Interviewer: The target is a Methanomethylovorans RNA-binding protein involved in rRNA processing, with this sequence: MRDMKRLGTVLHAFGNGTLIIQGDDKAPKGEKPHVNSSVMDKTVKRIGKVTNYFGPVANPYYTVKLDRKVNTLEARHYLNERLYVQ

The starting design is a 65-residue minibinder: MSDEEIMELFKKLQEAYDEFEEEPSEDKANKILDLIKPLKDEDSEVMKKIYNDKKKFMEEYLKNQ

Here is the predicted structure of the unmutated complex.
Amino acid sequence: MRDMKRLGTVLHAFGNGTLIIQGDDKAPKGEKPHVNSSVMDKTVKRIGKVTNYFGPVANPYYTVKLDRKVNTLEARHYLNERLYVQ
Amino acid sequence: MSDEEIMELFKKLQEAYDEFEEEPSEDKANKILDLIKPLKDEDSEVMKKIYNDKKKFMEEYLKNQ
């Protein structure tokens, strides 16, 4: 089983199925950290994909596009929850 | 702003940050400051927080030039 890495905490949920993530304080490696990675919740359920990153590196933000199966009520339950990437 | 407009702004912001981090300059810092201005006026506290975080970083860069 692959290790999961912390992505960050859900800060906002748009109505079109996109989440804004405030990244953890850990310094990511690479130029476009996590973009295109699968996103899982704490139960290791895949819920979407990282679509964007914006810096600075010390204070990163990400966008996550949720899979269609994740409805609006489920999306709102992720607010303030930590999400993970592989 | 609509969700779509905000998402497009974030895409432009990501591109501008990539350019800035590759080769910082005052012109690129000012471009980022211009891009985030619409977030200041959003009714969303989250959008205002993002605006203030990005503004603070770029203004600190410009002050040190």
């Amino acid at each position: 089983m692959r290790d999961m890495k912390r992505l960050g905490t859900v800060l906002h949920a748009f109505g079109n199925g996109t989440l804004i993530i405030q990244g953890d304080d850990k310094a990511p490696k690479g130029e476009k950290p996590h973009v295109n990675s699968s996103v899982m919740d704490k139960t290791v359920k895949r819920i979407g994909k990282v679509t964007n990153y914006f810096g600075p590196v010390a204070n990163p933000y990400y966008t996550v596009k949720l899979d269609r199966k994740v409805n609006t009520l489920e999306a709102r339950h992720y607010l303030n929850e930590r999400l993970y990437v592989q | 702003m609509s969700d779509e407009e905000i998402m497009e702004l974030f895409k432009k912001l990501q591109e501008a940050y990539d350019e800035f981090e590759e080769e910082p300059s005052e012109d690129k810092a000012n471009k980022i400051l211009d891009l985030i201005k619409p977030l200041k006026d959003e009714d969303s506290e989250v959008m205002k927080k993002i605006y203030n975080d990005k503004k603070k970083f770029m203004e600190e860069y410009l002050k040190n030039q």

Where do they meet?

Designer: The binder's first and third helices lie against target strands bearing Phe14, Ile20, Phe54 and Tyr61, and reach the target loop at Gly55 and Pro56. Structures and outcomes are computed rather than measured, with each mutation's effect inferred from the predicted interface.

Interviewer: What does Tyr17Leu do, in the first helix?

Designer: It scores above the start and becomes the incumbent. Tyrosine rests on target Gly55 and Pro56, whereas leucine touches target Phe54 and Pro56, and binder Glu21 now reaches that proline too. A compact hydrophobic group may suit the phenyl ring, though neighbours also shift: binder Lys54 loses its hydrogen bond to the target's Gly55 backbone.

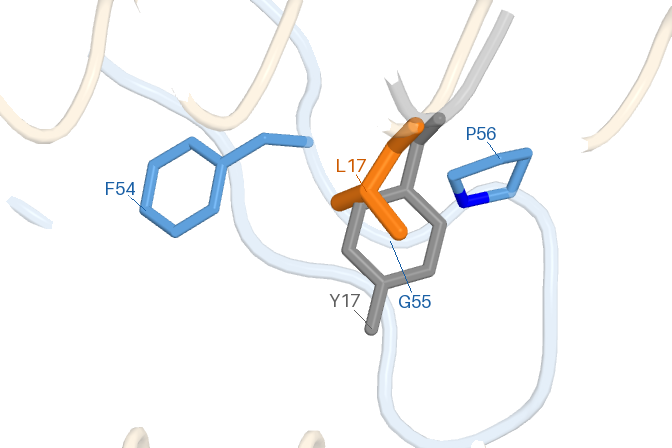
Tyr17Leu is shown with the old side chain in gray, the new in orange, and target Phe54, Gly55 and Pro56 in blue. In every panel, a dashed line is a polar contact in that particular model; a bond that most other predictions lack is treated as absent in the text.

Interviewer: And Leu17Ile+Lys49Arg+Ile50Trp?

Designer: Predicted affinity is far lower, and the binder cannot be placed reliably. In the incumbent's third helix, Lys49 hydrogen-bonds to target Tyr61 and Ile50 lies against it. Tryptophan might crowd that spot, but any of the three mutations could be responsible.

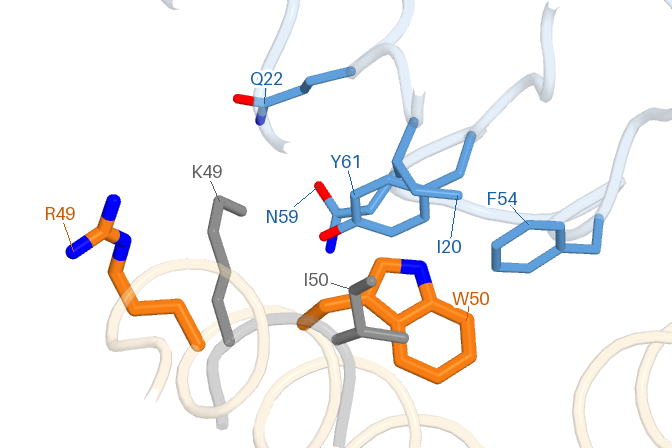
Ile50Trp and Lys49Arg are overlaid on the earlier design's pose, near target Ile20, Phe54 and Tyr61.

Interviewer: How about Phe10Leu+Leu13Tyr+Leu17Ile, all in the first helix?

Designer: That variant scores below the incumbent. Binder Phe10 spans target Phe14, Ile20 and Phe54, while leucine reaches only Phe54. Binder Tyr13 adds target Gly55, and Ile17 trades target Phe54 and Pro56 for that glycine. Thinner hydrophobic coverage is a plausible cause, though no mutation is isolated.

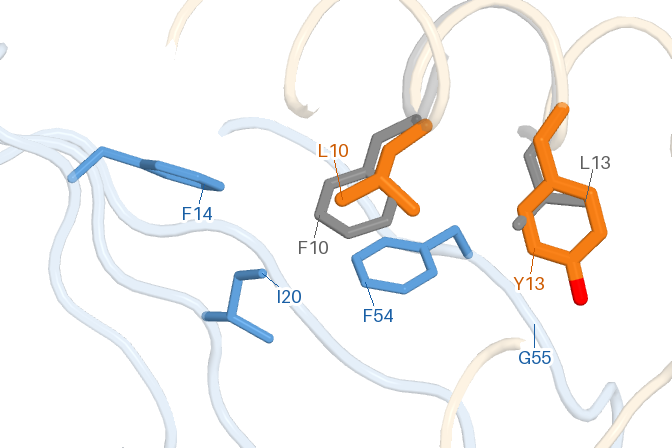
Phe10Leu and Leu13Tyr appear with target Phe14, Ile20, Phe54 and Gly55.

Interviewer: What happens with Gln14Met?

Designer: The modelled interaction gets much weaker, with no dependable pose. The binder's glutamine, in the first helix, sits against target Asn52 and Phe54. Methionine is similar in length but lacks the amide, so polarity may matter beside that asparagine.

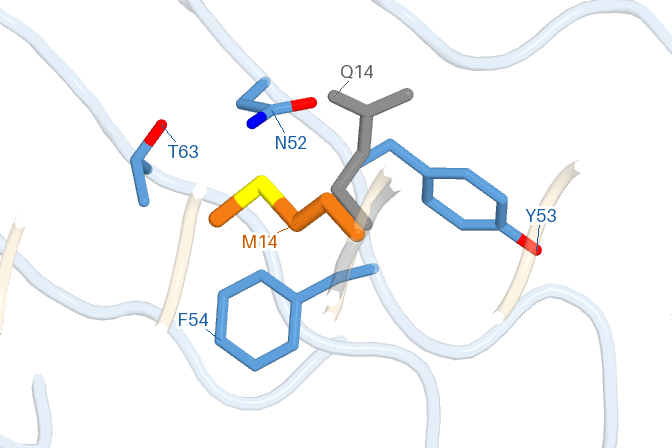
Gln14Met is superimposed on the earlier pose beside target Asn52, Tyr53 and Phe54.

Interviewer: And Met7Tyr+Met47Trp+Lys49Tyr?

Designer: They are expected to reduce affinity sharply, and the binder's placement becomes uncertain. The incumbent's two methionines both touch target Phe14, while its Lys49 bonds to target Tyr61. Rigid rings may fit poorly where flexible chains sit, but their separate effects are unknown.

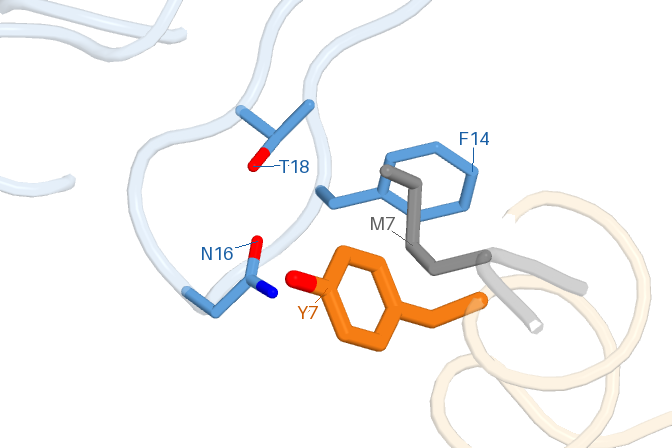
Met7Tyr is drawn with target Phe14, Asn16 and Thr18.

Interviewer: What about Met7His alone?

Designer: It scores far below the incumbent, again without a trustworthy pose. Binder Met7 extends from the first helix onto target Phe14 and Thr18. Histidine's stiff ring may be the wrong shape for that space.

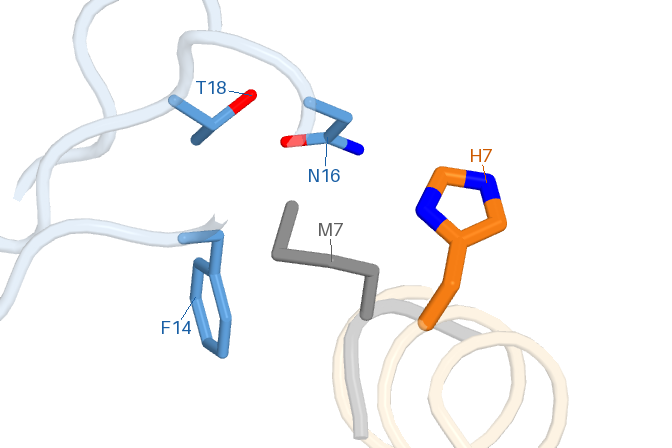
Met7His is laid onto the earlier pose next to target Phe14, Asn16 and Thr18.

Interviewer: How does Lys54Gln fare, in the third helix?

Designer: Predicted affinity is far higher, so it joins Leu17 in the incumbent. Lysine touches target Tyr61 and bonds to the backbone of target Ala58 and Asn59. Glutamine instead contacts target Gly55 and bonds to its backbone, while the backbone of binder Phe10 gains a hydrogen bond to target Asn52. A shorter, neutral side chain may let the helices settle more comfortably.

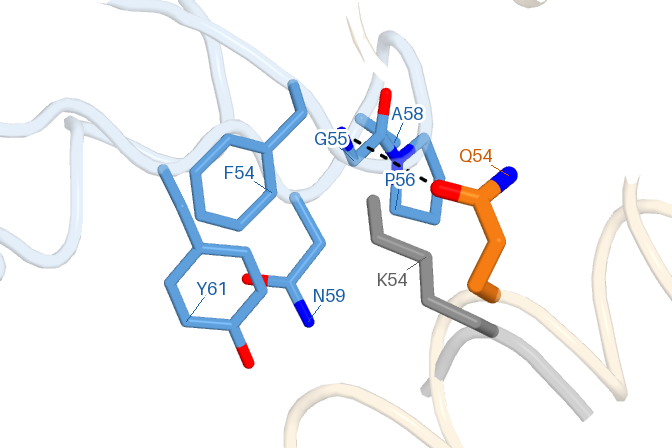
Lys54Gln is shown among target Gly55, Ala58, Asn59 and Tyr61.

Interviewer: What comes of Leu17Ile+Val46Asn+Ile50Arg?

Designer: The modelled interaction weakens greatly, and no clear arrangement emerges. In the incumbent, Val46 covers target Leu11 and His12, and Ile50 meets target Ile20, Phe54 and Tyr61. Burying polar or charged groups there is probably costly, although Leu17Ile may contribute too.

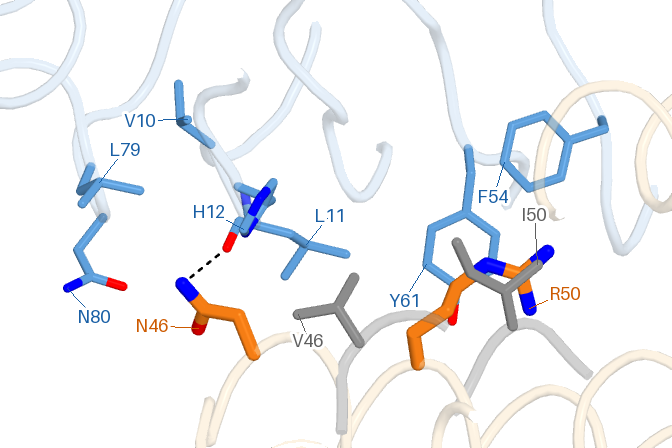
Ile50Arg and Val46Asn appear with target Leu11, His12, Phe54 and Tyr61.

Interviewer: And Phe10Thr?

Designer: It scores far below the incumbent. Threonine still touches target Phe54, but loses target Ile20 and the backbone hydrogen bond to target Asn52. Binder Glu21 also loses its salt bridge to target Lys32. Together with the leucine variant, this suggests the position needs a large hydrophobic group to span the strands.

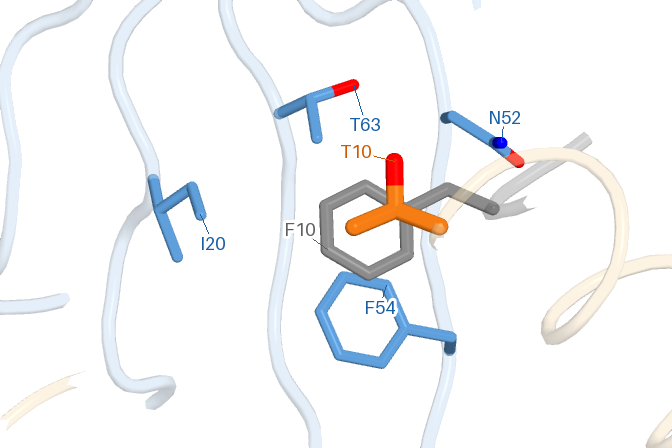
Phe10Thr is drawn against target Ile20, Asn52, Phe54 and Thr63.

Interviewer: What does Ile6Val do?

Designer: Predicted affinity is essentially unchanged, and the incumbent keeps isoleucine. Either side chain reaches target Phe14 from the first helix, so the extra carbon seems dispensable.

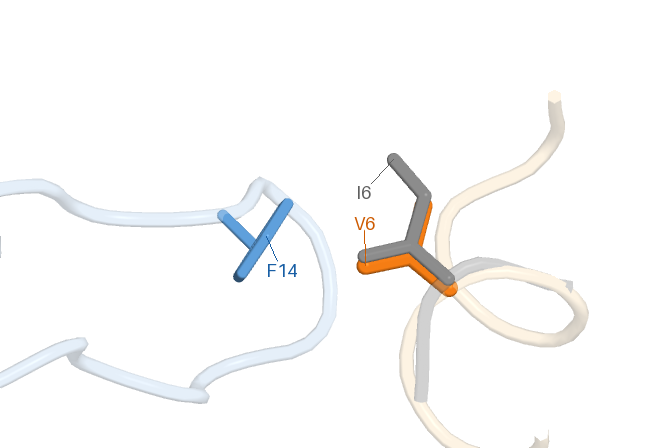
Ile6Val is shown beside target Phe14.

Interviewer: And Asp53Tyr, in the third helix?

Designer: It is expected to reduce affinity greatly. Aspartate hydrogen-bonds to target Asn59 and Tyr61. Tyrosine keeps the Asn59 bond and the contact with target Pro56, but merely leans on Tyr61. Binder Lys49 loses its own Tyr61 bond, and binder Gln54 its bond to target Gly55. The ring apparently disrupts a polar network that a small carboxylate supports.

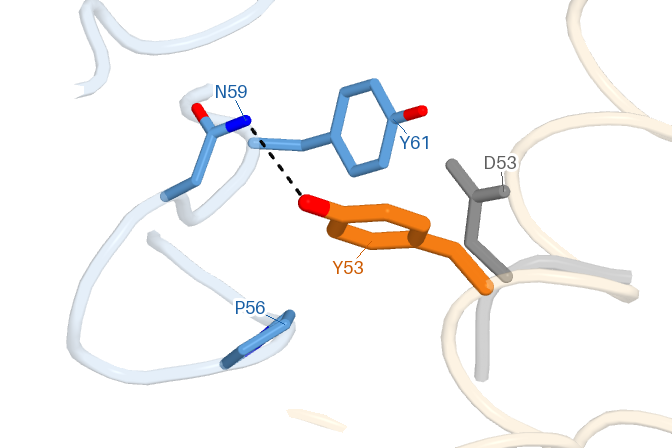
Asp53Tyr appears with target Pro56, Asn59 and Tyr61.

Interviewer: How about Asp3Tyr+Ile50Lys+Gln54Val?

Designer: Predicted affinity is much lower, with no reliable pose. In the incumbent, Asp3 and Gln54 bond to the target backbone at Gly15 and Gly55 respectively. The variant replaces both and puts a charge at hydrophobic position 50, so the blame cannot be assigned.

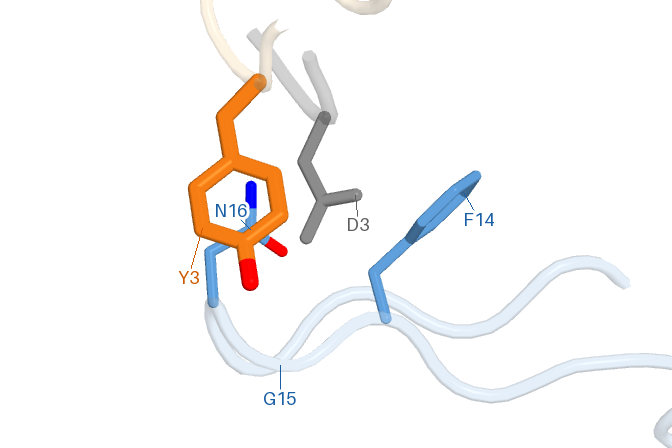
Asp3Tyr is overlaid on the earlier pose near target Phe14, Gly15 and Asn16.

Interviewer: And Leu17Tyr+Asp18Glu+Gln54Phe?

Designer: That scores far below the incumbent. The new phenylalanine touches target Phe54, Gly55 and Tyr61 but cannot make glutamine's hydrogen bond. Binder Glu18 loses aspartate's bond to target Tyr53, and binder Tyr17 shifts from target Phe54 toward Pro56. Binder Ile50 also leaves target Ile20, so the added bulk may unsettle existing contacts.

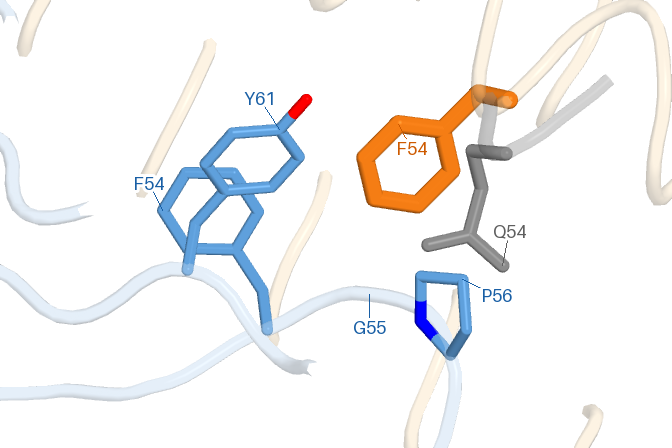
Gln54Phe is drawn with target Phe54, Gly55, Pro56 and Tyr61.

Interviewer: What about Glu23Ala+Lys28Arg+Ser44Asn?

Designer: It scores about level, and the incumbent stays. Binder positions 23, in a loop, and 28, in the second helix, make no lasting target contact before or after. In another loop, Asn44 turns serine's glancing touch on target His12 into a hydrogen bond, without evident net benefit.

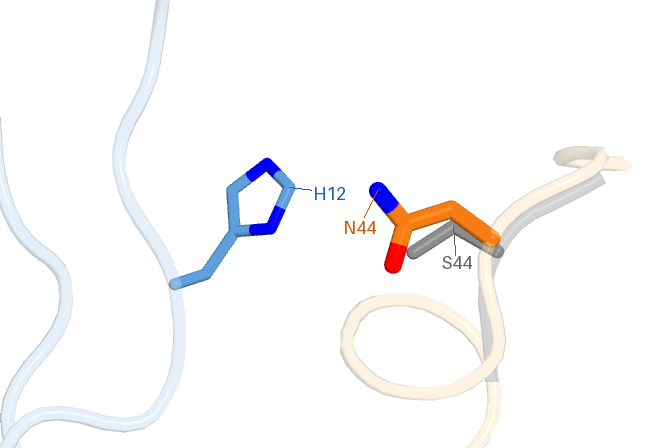
Ser44Asn is shown next to target His12.

Interviewer: And Lys49Gln?

Designer: The modelled interaction is about as strong, and lysine is retained. Both residues hydrogen-bond to target Tyr61, which suggests the positive charge is unnecessary.

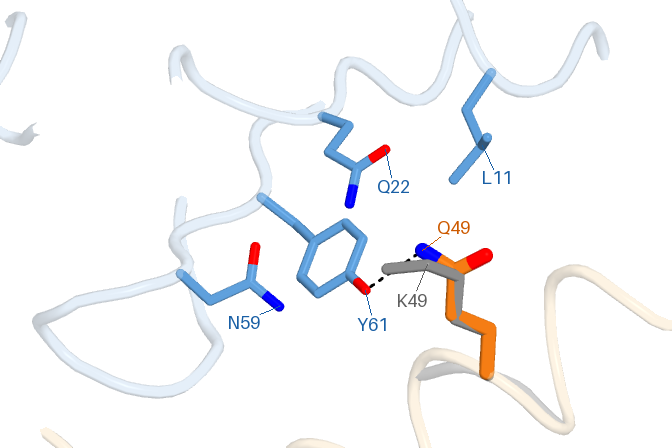
Lys49Gln appears among target Leu11, Gln22, Asn59 and Tyr61.

Interviewer: What does Phe57Gln do, farther along that helix?

Designer: Predicted affinity holds steady, leaving the incumbent in place. Glutamine lies against target Pro56 as phenylalanine does, so a ring seems optional here.

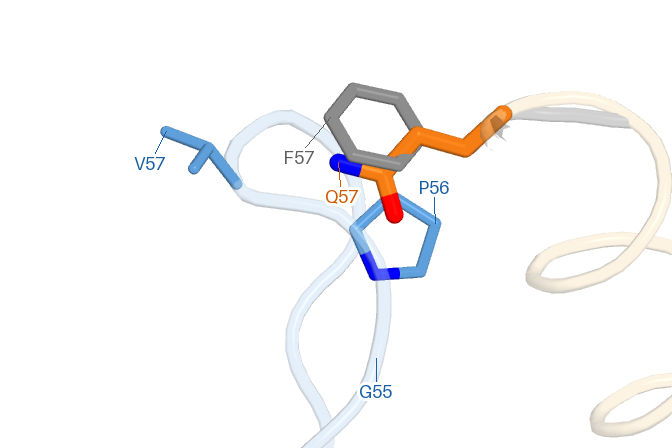
Phe57Gln is drawn beside target Gly55, Pro56 and Val57.

Interviewer: How does Leu17Phe+Glu21Tyr+Ser44Asn fare?

Designer: It is expected to enhance affinity, and all three mutations enter the incumbent. Binder Phe17 covers target Gly55 and Pro56, where leucine covers Phe54 and Gly55. Binder Tyr21 gives up the salt bridge to target Lys32, lies on target Pro56 and Val57, and bonds to the Val57 backbone. Binder Asn44 only grazes target His12, and binder Gln54 lets go of target Gly55. Aromatic rings often pair well with proline, which may explain the gain, but no mutation earns individual credit.

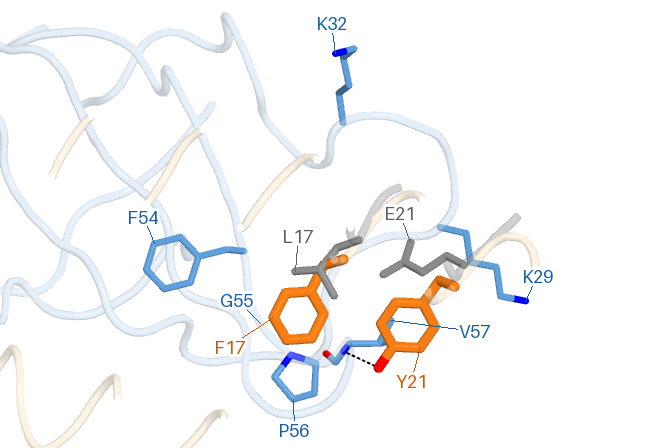
Glu21Tyr and Leu17Phe are shown with target Lys32, Phe54, Gly55, Pro56 and Val57.

Interviewer: And Met7Thr?

Designer: It scores about the same, so methionine stays. Threonine keeps the contacts with target Phe14 and Thr18 and adds a hydrogen bond to target Asn16. Since a small polar residue is tolerated, histidine's difficulty looks more like shape than polarity.

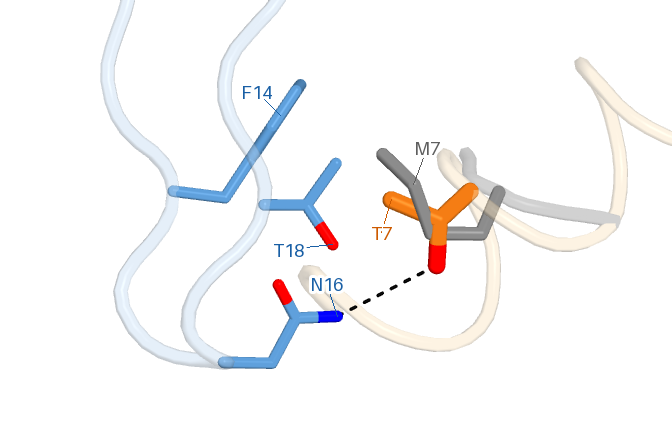
Met7Thr appears with target Phe14, Asn16 and Thr18.

Interviewer: What happens with Phe17Val?

Designer: The modelled interaction gets far weaker. Valine only brushes target Gly55, and both it and binder Tyr21 lose target Pro56, although binder Gln54 regains its Gly55 bond. A short side chain branched near the backbone may cover this loop poorly. That would also fit the variants carrying the similarly branched Ile17, though all contain other mutations.

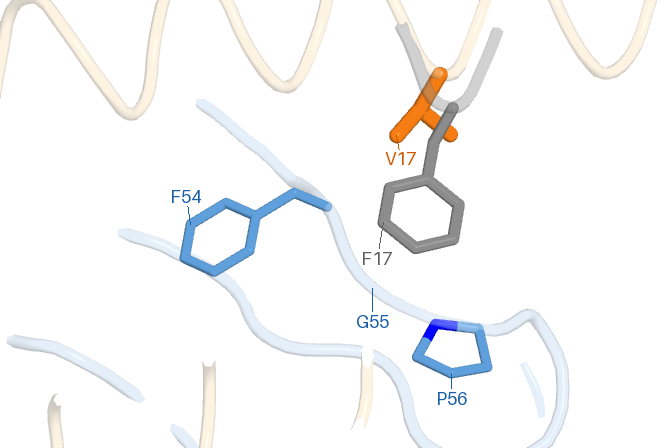
Phe17Val is drawn against target Phe54, Gly55 and Pro56.

Interviewer: Which design is best overall?

Designer: The one carrying Tyr17Phe+Glu21Tyr+Ser44Asn+Lys54Gln, which scores far above the start and has a confidently predicted interface: MSDEEIMELFKKLQEAFDEFYEEPSEDKANKILDLIKPLKDEDNEVMKKIYNDQKKFMEEYLKNQ

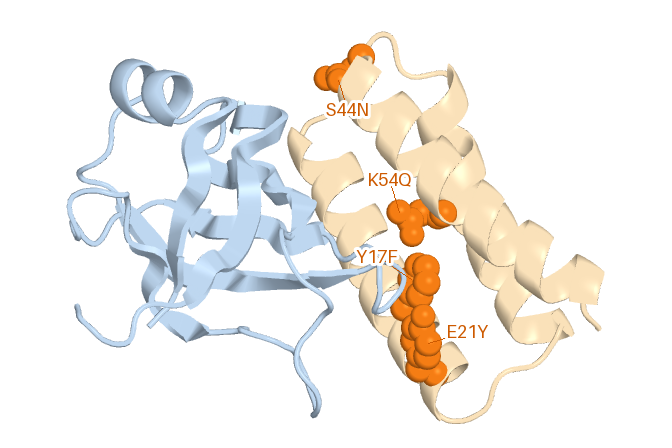
The whole final complex shows the target in pale blue, the binder in pale orange, and side chains that differ from the start as orange spheres.

Interviewer: So what does this target want from a binder?

Designer: The predictions favor hydrophobic cover over target Phe14, Ile20 and Phe54, centred on binder Phe10 and probably supported by Leu13, Met47 and Ile50. Over the target loop from Gly55 to Val57, they favor binder Phe17 together with Tyr21. Around these, they prefer particular polar residues: binder Gln14 beside target Asn52, binder Asp53 bonding to target Asn59 and Tyr61, and glutamine over lysine at binder position 54. That glutamine's backbone contact comes and goes without tracking the outcomes, so its advantage is not fully explained.

Binder positions 6, 7, 49 and 57 tolerate valine, threonine, glutamine and glutamine respectively, each on its own. The predictions argue against shrinking Phe10, valine at 17, methionine at 14, and rings at 7 or 53. Charge or extra bulk at 50 also looks unfavorable, though that evidence comes only from combined mutations.